# Fitting an antibody to a bacterial DUF4248 protein

The site on this bacterial DUF4248 domain-containing protein posed a mixed chemical problem. Its helices and loops set leucines and aromatic rings among arginines and amides, so a binder had to cover greasy surface without stranding polar groups. Every structure and binding effect described here was predicted by computer rather than measured.

Target sequence: MKDEDKLKIEKKHAGGIYLSDLAQQYFPNSTSRSAVNQLHRWFLLNPQLTRRLQELYYRPRQRALTPLQYEAVIEFLGEPGC

Starting antibody Fv: VH: QVQLQESGPGLVKPSETLSLTCTVSGFSSDDYAIHWVRQAPGKGLEWLGVIPLEDITFYNTPFTSRLTISVDTSKNQFSLKLSSVTAADTAVYYCARFHGMPFEHWGQGTLVTVSS VL: EIVLTQSPDFQSVTPKEKVTITCRASQSVSHHLHWYQQKPDQSPKLLIKHVSKLESGIPSRFSGSGSGTDFTLTINSLEAEDAATYYCQQVYDLPLTFGQGTKLEIK

Predicted structure:
């Protein structure tokens, strides 16, 4: 396994995923800010996801999702960019 | 068991207000976004709008001036009002539960006919 | 507003045949597309979510594929009970929109 691949794996497990990167995976032709705004509208359209994220201490200005927050998003919205 | 049931008058006169209720059971109205979709006879499905939170609504653009969607969480009821109706508003009206991005449960629909 | 155009509008089909229905979006919806089945006098029923994921209880003869602007629903061995109208739906952006529908009838 190359050092670059190992670093990517460690970054994902240690720091979660950046919210703007995830949003742009869902909305690839949007700016970072526009994609995050649209992703937040999708959270709103899913009240159970919104509540689950609140229980996991999500804050709207958060730069990165924890692994549990990321898993919750994927559960409700599906994998981005399959 | 999840159930959505639309109710309202079958006949509405032109220029009056169409008023419908969606009563839900088997889940809390606080937990899911309920959307309204309609289908004119022999036609396709048309999304009308949603109220994901009591003070936040999204409406399809042609309906923004005529449509009001509301929720009464104490009764597990969603309401739709469409003002100034014409024959073009004749349709089967559905409420549908939105979860994980698709509409996974639908009510059985109620036909509303706009006629003199 | 994102327009979804299905093809064909209507198809008469013999049981056991393979059926393909297409859905084309006016702009990319990535993989945020769902398929519904509606039988006469019934409510729509979710078949496939997120392009290719079968809903629980849906027979494996149904499959979905595509991405971006071009999507396909396939019924590999048509059964008589599959006579219905099929709709694609995008959830990429508001307003949510449906295709115009494809009606399948049994010969």
């Amino acid at each position: 396994m190359k050092d670059e691949d190992k670093l990517k794996i460690e970054k994902k497990h240690a720091g979660g995923i950046y919210l703007s990167d995830l949003a742009q995976q869902y909305f690839p032709n949007s700016t970072s800010r526009s994609a995050v705004n649209q992703l937040h509208r999708w959270f709103l359209l899913n009240p159970q996801l919104t509540r689950r994220l609140q229980e996991l201490y999500y804050r709207p200005r958060q730069r990165a999702l924890t692994p549990l927050q990321y898993e919750a998003v994927i559960e409700f919205l599906g994998e981005p960019g399959c | 068991q999840v159930q959505l049931q639309e109710s309202g008058p079958g006949l509405v006169k032109p220029s009056e207000t169409l008023s419908l209720t969606c009563t839900v059971s088997g889940f809390s109205s606080d937990d899911y976004a309920i959307h309204w979709v309609r289908q004119a006879p022999g036609k396709g499905l048309e999304w009308l709008g949603v109220i994901p939170l009591e003070d936040i609504t999204f409406y399809n653009t042609p309906f923004t001036s005529r449509l009001t969607i509301s929720v009464d969480t104490s009764k597990n009821q969603f309401s739709l009002k469409l003002s100034s109706v014409t024959a073009a508003d004749t349709a089967v009206y559905y409420c549908a539960r939105f979860h994980g991005m698709p509409f996974e449960h639908w009510g059985q629909g109620t036909l509303v006919t706009v006629s003199s | 507003e994102i327009v979804l155009t299905q093809s064909p509008d209507f198809q008469s089909v013999t049981p056991k045949e393979k059926v393909t229905i297409t859905c084309r979006a006016s702009q990319s919806v990535s993989h945020h597309l769902h398929w519904y089945q509606q039988k006469p006098d019934q409510s729509p029923k979710l078949l496939i979510k997120h392009v290719s994921k079968l809903e629980s209880g849906i027979p494996s003869r149904f499959s979905g594929s595509g991405s971006g602007t071009d999507f396909t629903l396939t019924i590999n061995s048509l059964e008589a009970e599959d006579a219905a109208t099929y709709y694609c739906q995008q959830v990429y952006d508001l307003p949510l929109t449906f295709g115009q529908g494809t009606k399948l009838e049994i010969k």

Numbering runs sequentially along each chain. Binder residues are marked HC (heavy chain) or LC (light chain), and unmarked residues belong to the target. At each step, a script made replacements in the template, the best design so far, which changed only when a variant outranked it.

Step 1. HC Tyr32Ile/LC His31Phe replaced a tyrosine that lay against Gln48 and hydrogen-bonded to it, and a histidine bonded to the Glu79 and Gly81 backbone. The variant was predicted to be less able to bind. No reliable pose emerged. Neither new side chain could hydrogen-bond, which may have mattered.

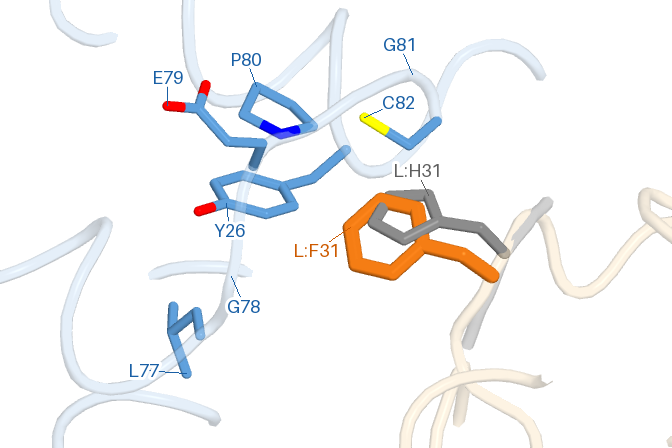
LC His31Phe near target Glu79, Pro80 and Gly81, with the old side chain gray, the new one orange and target residues blue. Here and below, any dashes link polar atoms that lie close in one sampled model; only those that persist from model to model count as bonds in the text.

Step 2. HC Leu53Ile/LC His50Asn changed a leucine that grazed Leu44 and a histidine that grazed Leu77 and Gly78. Predicted affinity was roughly maintained, and the template stayed. HC Ile53 settled against Leu44, while LC Asn50 found no steady partner and LC His32 left Tyr26, so gains and losses perhaps cancelled.

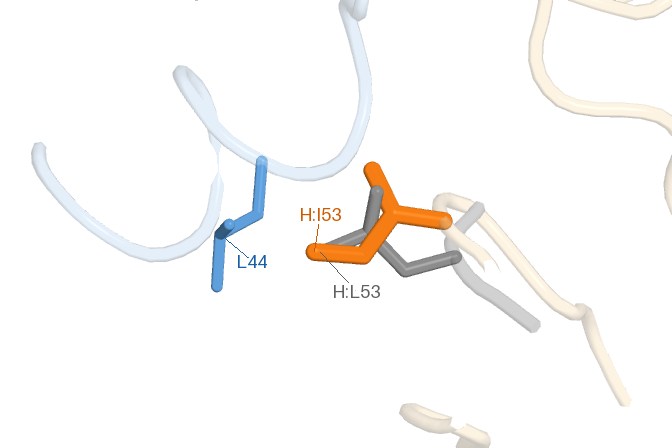
HC Leu53Ile beside target Leu44.

Step 3. HC Tyr32His/LC Val91Ile altered the tyrosine bonded to Gln48 and a valine lightly touching Trp42. In modelled binding, the variant was impaired. It could not be placed confidently, leaving no contacts to explain why.

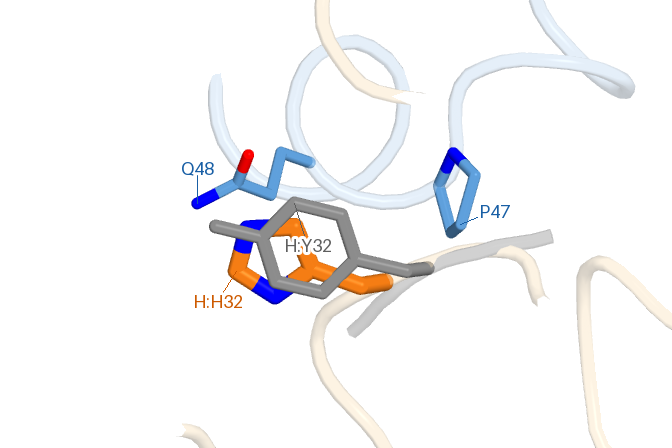
HC Tyr32His near target Pro47 and Gln48.

Step 4. HC Phe98Tyr added a hydroxyl to a ring resting on Leu45. The target was expected to find this antibody a looser partner. The pose was uncertain, but the hydroxyl may have lacked room or a polar partner.

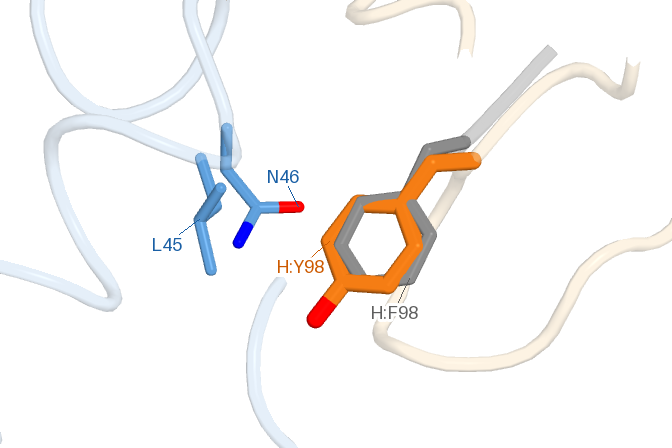
HC Phe98Tyr near target Leu45 and Asn46.

Step 5. HC Phe58Met/HC Phe98Gln exchanged two rings that pressed on Leu45. Grafting them in improved the predicted grip, making this the new template. HC Met58 covered Leu44 and Leu45, while HC Gln98 skimmed Trp42, Leu45 and Asn46. HC Ala33 shifted from Pro47 to Leu45, HC Val50 joined it, and LC Ser30 met Pro28. Flexible side chains may have let Leu45 seat better, though neither replacement was tested alone.

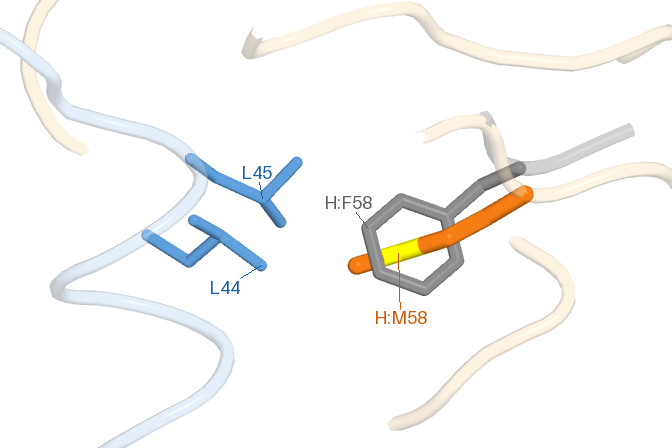
HC Phe58Met near target Leu44 and Leu45.

Step 6. HC Ala33Ser changed a small CDR-H1 residue lying against Leu45. The variant was computed to be better able to bind and became the template. The serine kept that contact and hydrogen-bonded to the Leu45 backbone. This bond probably outweighed the packing lost between HC Met58 and Leu44 and between LC His32 and Tyr26.

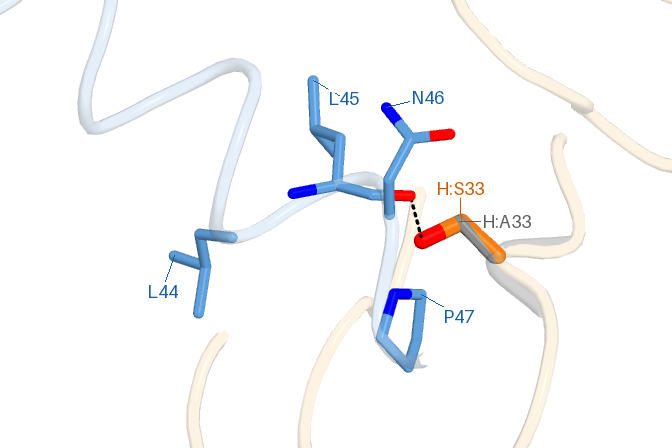
HC Ala33Ser near target Leu44 through Pro47.

Step 7. HC Tyr32Ser/LC Asp93His replaced a tyrosine now only brushing Pro47 and Gln48, and an aspartate salt-bridged to Arg41. Predicted affinity fell sharply relative to the template. HC Ser32 merely grazed Pro47, and LC His93 grazed Gln38. The salt bridge vanished, a likely cost, along with light-chain hydrogen bonds to Asn29.

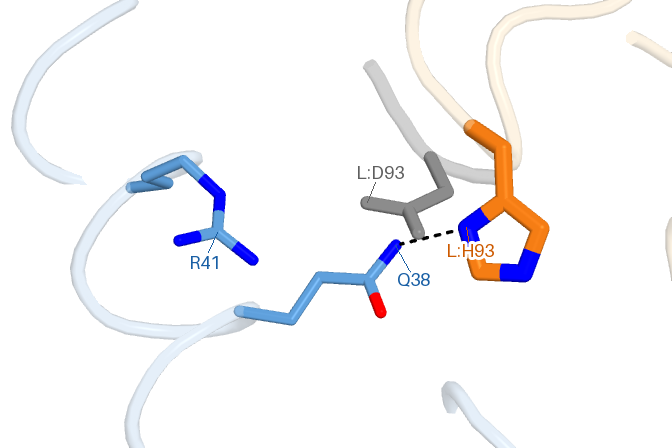
LC Asp93His near target Gln38 and Arg41.

Step 8. HC Gly100Thr put a branched side chain on a CDR-H3 residue whose backbone bonded to Asn46. Modelled binding was severely impaired. The bond survived and the threonine reached Phe76, but HC His99 lost Phe76 and LC Val91 lost Trp42. The added bulk seemingly displaced useful contacts.

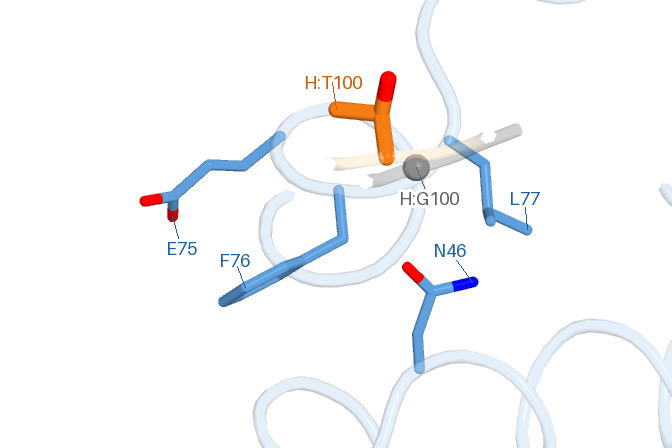
HC Gly100Thr near target Asn46, Phe76 and Leu77.

Step 9. HC Ser33Asn/HC Pro52Met changed the serine bonded to the Leu45 backbone and a proline resting on Leu44 and Leu45. The target was predicted to find this a much looser partner. No dependable pose resulted. Two larger side chains may have crowded the leucines.

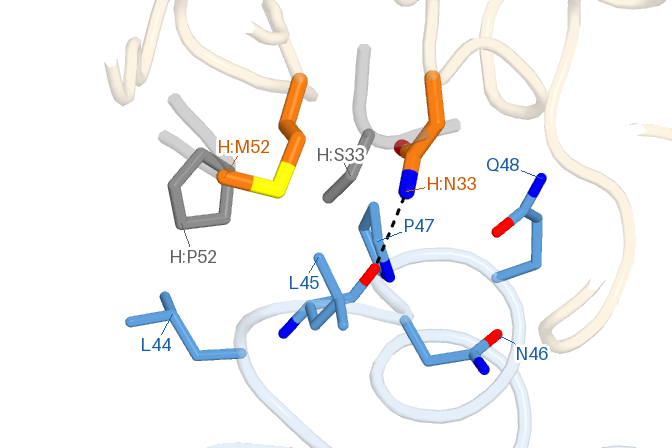
HC Ser33Asn/HC Pro52Met near target Leu44 through Gln48.

Step 10. HC Tyr32Ser, alone this time, removed the ring brushing Pro47 and Gln48. It loosened the template's predicted grip. The serine grazed only Pro47, and light-chain packing on Phe27, Trp42 and Cys82 disappeared, suggesting that the tyrosine helped orient the antibody. The steeper fall in step 7 implied that LC Asp93His had carried its own cost.

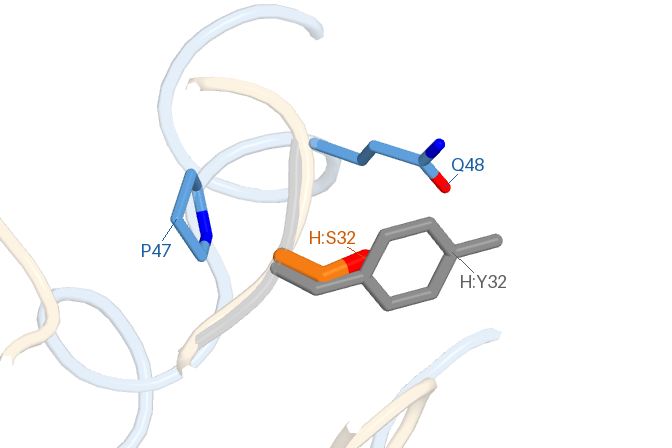
HC Tyr32Ser near target Pro47 and Gln48.

Step 11. HC Gly100Ser gave the glycine bonded to Asn46 a small polar side chain. The variant was expected to be less able to bind. The serine kept that bond and added one to the Phe76 backbone, yet HC His99 and LC Val91 again lost their packing. The penalty was milder than threonine's, consistent with a shortage of space.

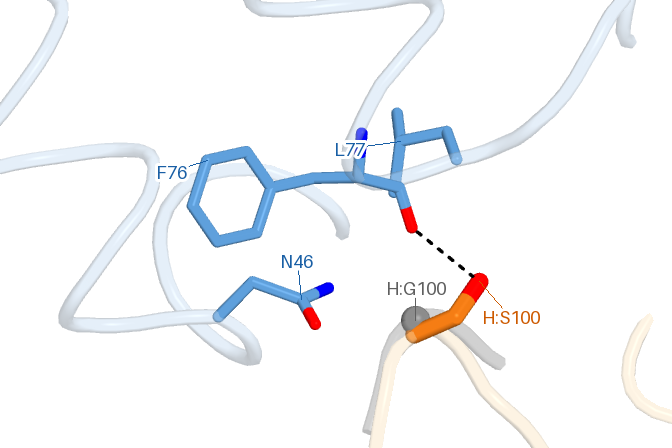
HC Gly100Ser near target Asn46, Phe76 and Leu77.

Step 12. HC Ile56Pro/HC Met58Tyr altered two CDR-H2 residues, the first touching Leu44 and the second Arg41 and Leu45. Computed affinity increased, and both replacements entered the template. HC Pro56 made no steady contact, HC Tyr58 lay against Arg41, and HC Gln98 now pressed on Trp42 and bonded to the Leu45 backbone. Proline may have stiffened the loop, and aromatic rings often pair well with arginine, but their contributions were not separated.

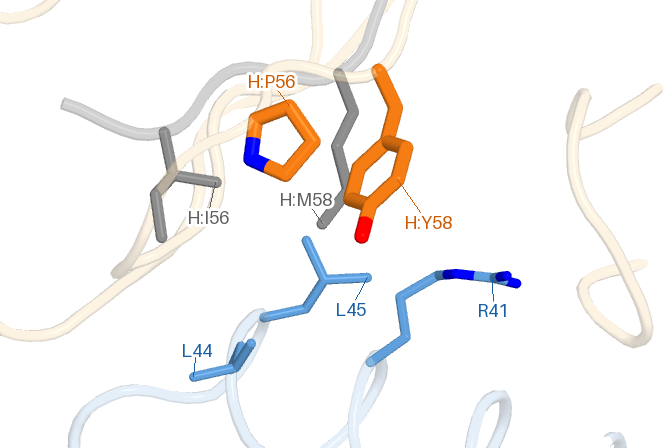
HC Ile56Pro/HC Met58Tyr near target Arg41, Leu44 and Leu45.

Step 13. HC Pro52Ile/HC Gly100Ser replaced the proline on Leu44 and Leu45 and the glycine bonded to Asn46. Predicted binding was greatly impaired, with no trustworthy pose. The serine alone had cost less on the previous template, so losing the proline probably added to the damage.

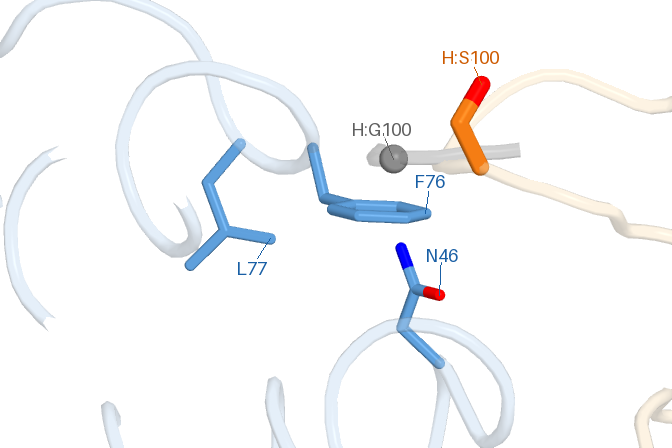
HC Gly100Ser with target Asn46, Phe76 and Leu77.

Step 14. LC His32Gln exchanged a ring that bonded to the Tyr26 backbone and leaned on Phe27. The target was expected to find the result a looser partner. The glutamine only skimmed Tyr26, and HC Gln98 lost its bond to Leu45. A flexible amide apparently could not reproduce histidine's combination of flat surface and hydrogen bonding.

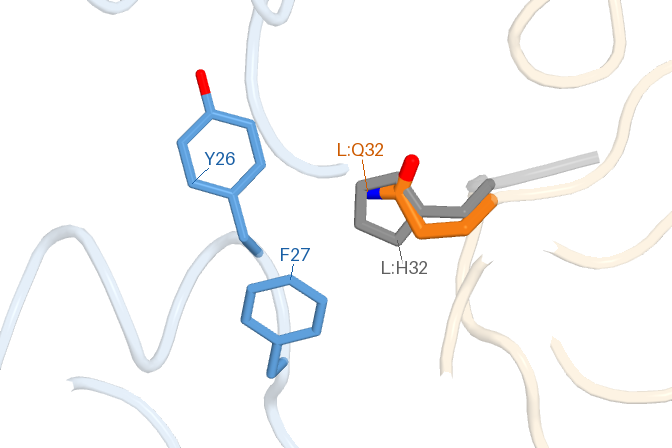
LC His32Gln near target Tyr26 and Phe27.

Step 15. HC Gly100Ser/LC Leu96Trp changed the glycine bonded to Asn46 and a leucine grazing Trp42. Together they loosened the modelled grip. The serine again bonded to the Phe76 backbone while HC His99 lost that residue, and the tryptophan only brushed Trp42 and Leu45. The larger ring seemingly did not offset the serine's cost.

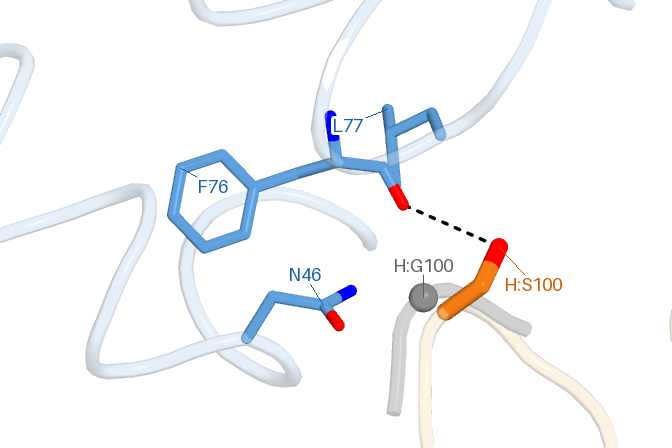
HC Gly100Ser beside target Asn46, Phe76 and Leu77.

Step 16. HC Asp30Ser/LC Leu96Arg replaced an aspartate whose backbone bonded to Arg51, and the leucine near Trp42. The variant was predicted to be less able to bind. HC Ser30 lost the bond, LC Arg96 grazed Leu45, and HC Gln98 lost its hold on Trp42 and Leu45. A charge beside these hydrophobic residues may have been unwelcome, though either replacement could have been responsible.

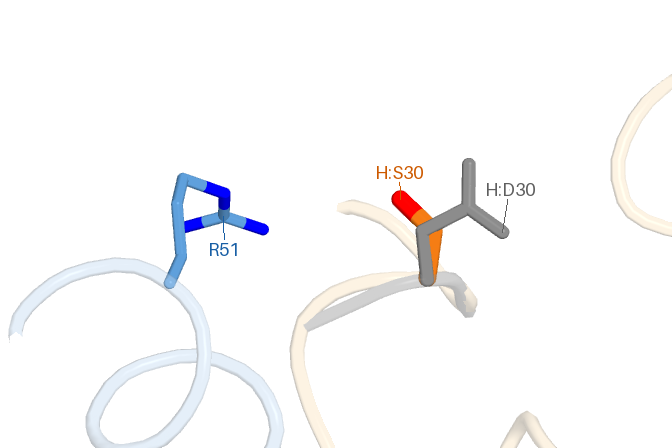
HC Asp30Ser near target Arg51.

Step 17. HC Asp30Tyr/HC Tyr32Trp enlarged the residues contacting Arg51 and Gln48, respectively. Computed affinity decreased steeply against the template. Both rings lay on those same partners, but the Arg51 hydrogen bond disappeared, as did packing of HC Ser33 on Leu45 and HC Gln98 on Trp42. Bulk in CDR-H1 may have levered these contacts apart.

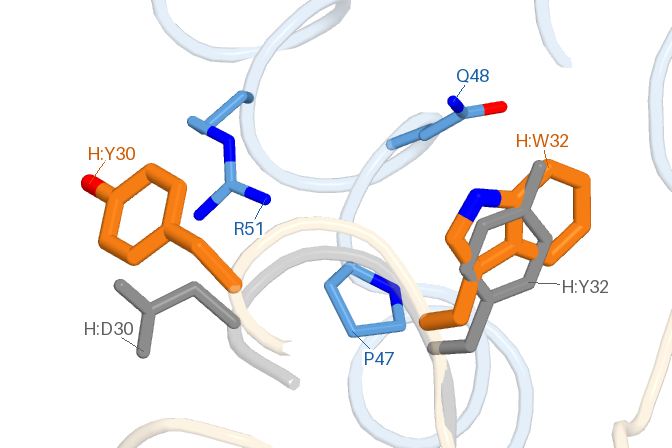
HC Asp30Tyr/HC Tyr32Trp near target Pro47, Gln48 and Arg51.

The best design came from step 12 and differed from the start by HC Ala33Ser/HC Ile56Pro/HC Phe58Tyr/HC Phe98Gln. Its predicted binding was far better than the starting antibody's, with moderate confidence in the modelled interface.

Final design: VH: QVQLQESGPGLVKPSETLSLTCTVSGFSSDDYSIHWVRQAPGKGLEWLGVIPLEDPTYYNTPFTSRLTISVDTSKNQFSLKLSSVTAADTAVYYCARQHGMPFEHWGQGTLVTVSS VL: EIVLTQSPDFQSVTPKEKVTITCRASQSVSHHLHWYQQKPDQSPKLLIKHVSKLESGIPSRFSGSGSGTDFTLTINSLEAEDAATYYCQQVYDLPLTFGQGTKLEIK

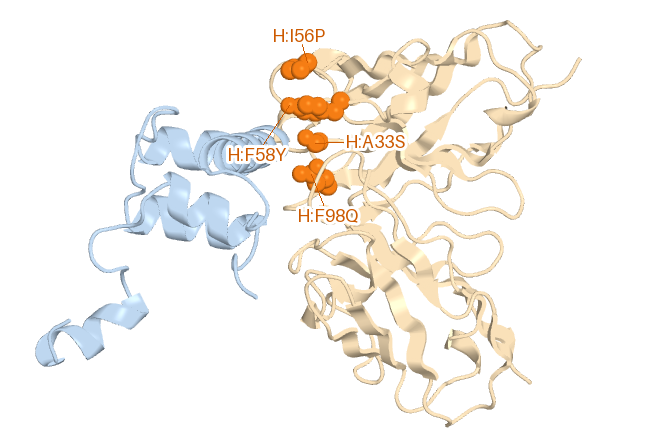
The final complex, with the target pale blue, the binder pale orange and side chains that differ from the start as orange spheres.

The predictions favored surrounding Leu44 and Leu45 with compact side chains, HC Val50 and HC Pro52, while polar HC Ser33 and HC Gln98 hydrogen-bonded to the Leu45 backbone. Hydrophobic HC Met101 and LC Val91 covered Trp42, and the HC His99 ring covered Phe76. Two target arginines had acidic partners, HC Asp31 for Arg51 and LC Asp93 for Arg41. Arg41 also met the ring of HC Tyr58, favored together with HC Pro56. HC Tyr32 rested on Gln48, while LC His31 and LC His32 combined packing with bonds to the target's backbone.

The predictions argued against adding a side chain at HC Gly100, using tyrosine at HC position 98, or giving up HC Tyr32 or LC His32. Less directly, through paired replacements, they also discouraged changing HC Asp30, HC Pro52 or LC Asp93. They favored small polar groups that reached the target's backbone, provided the packing on Trp42 and Phe76 survived.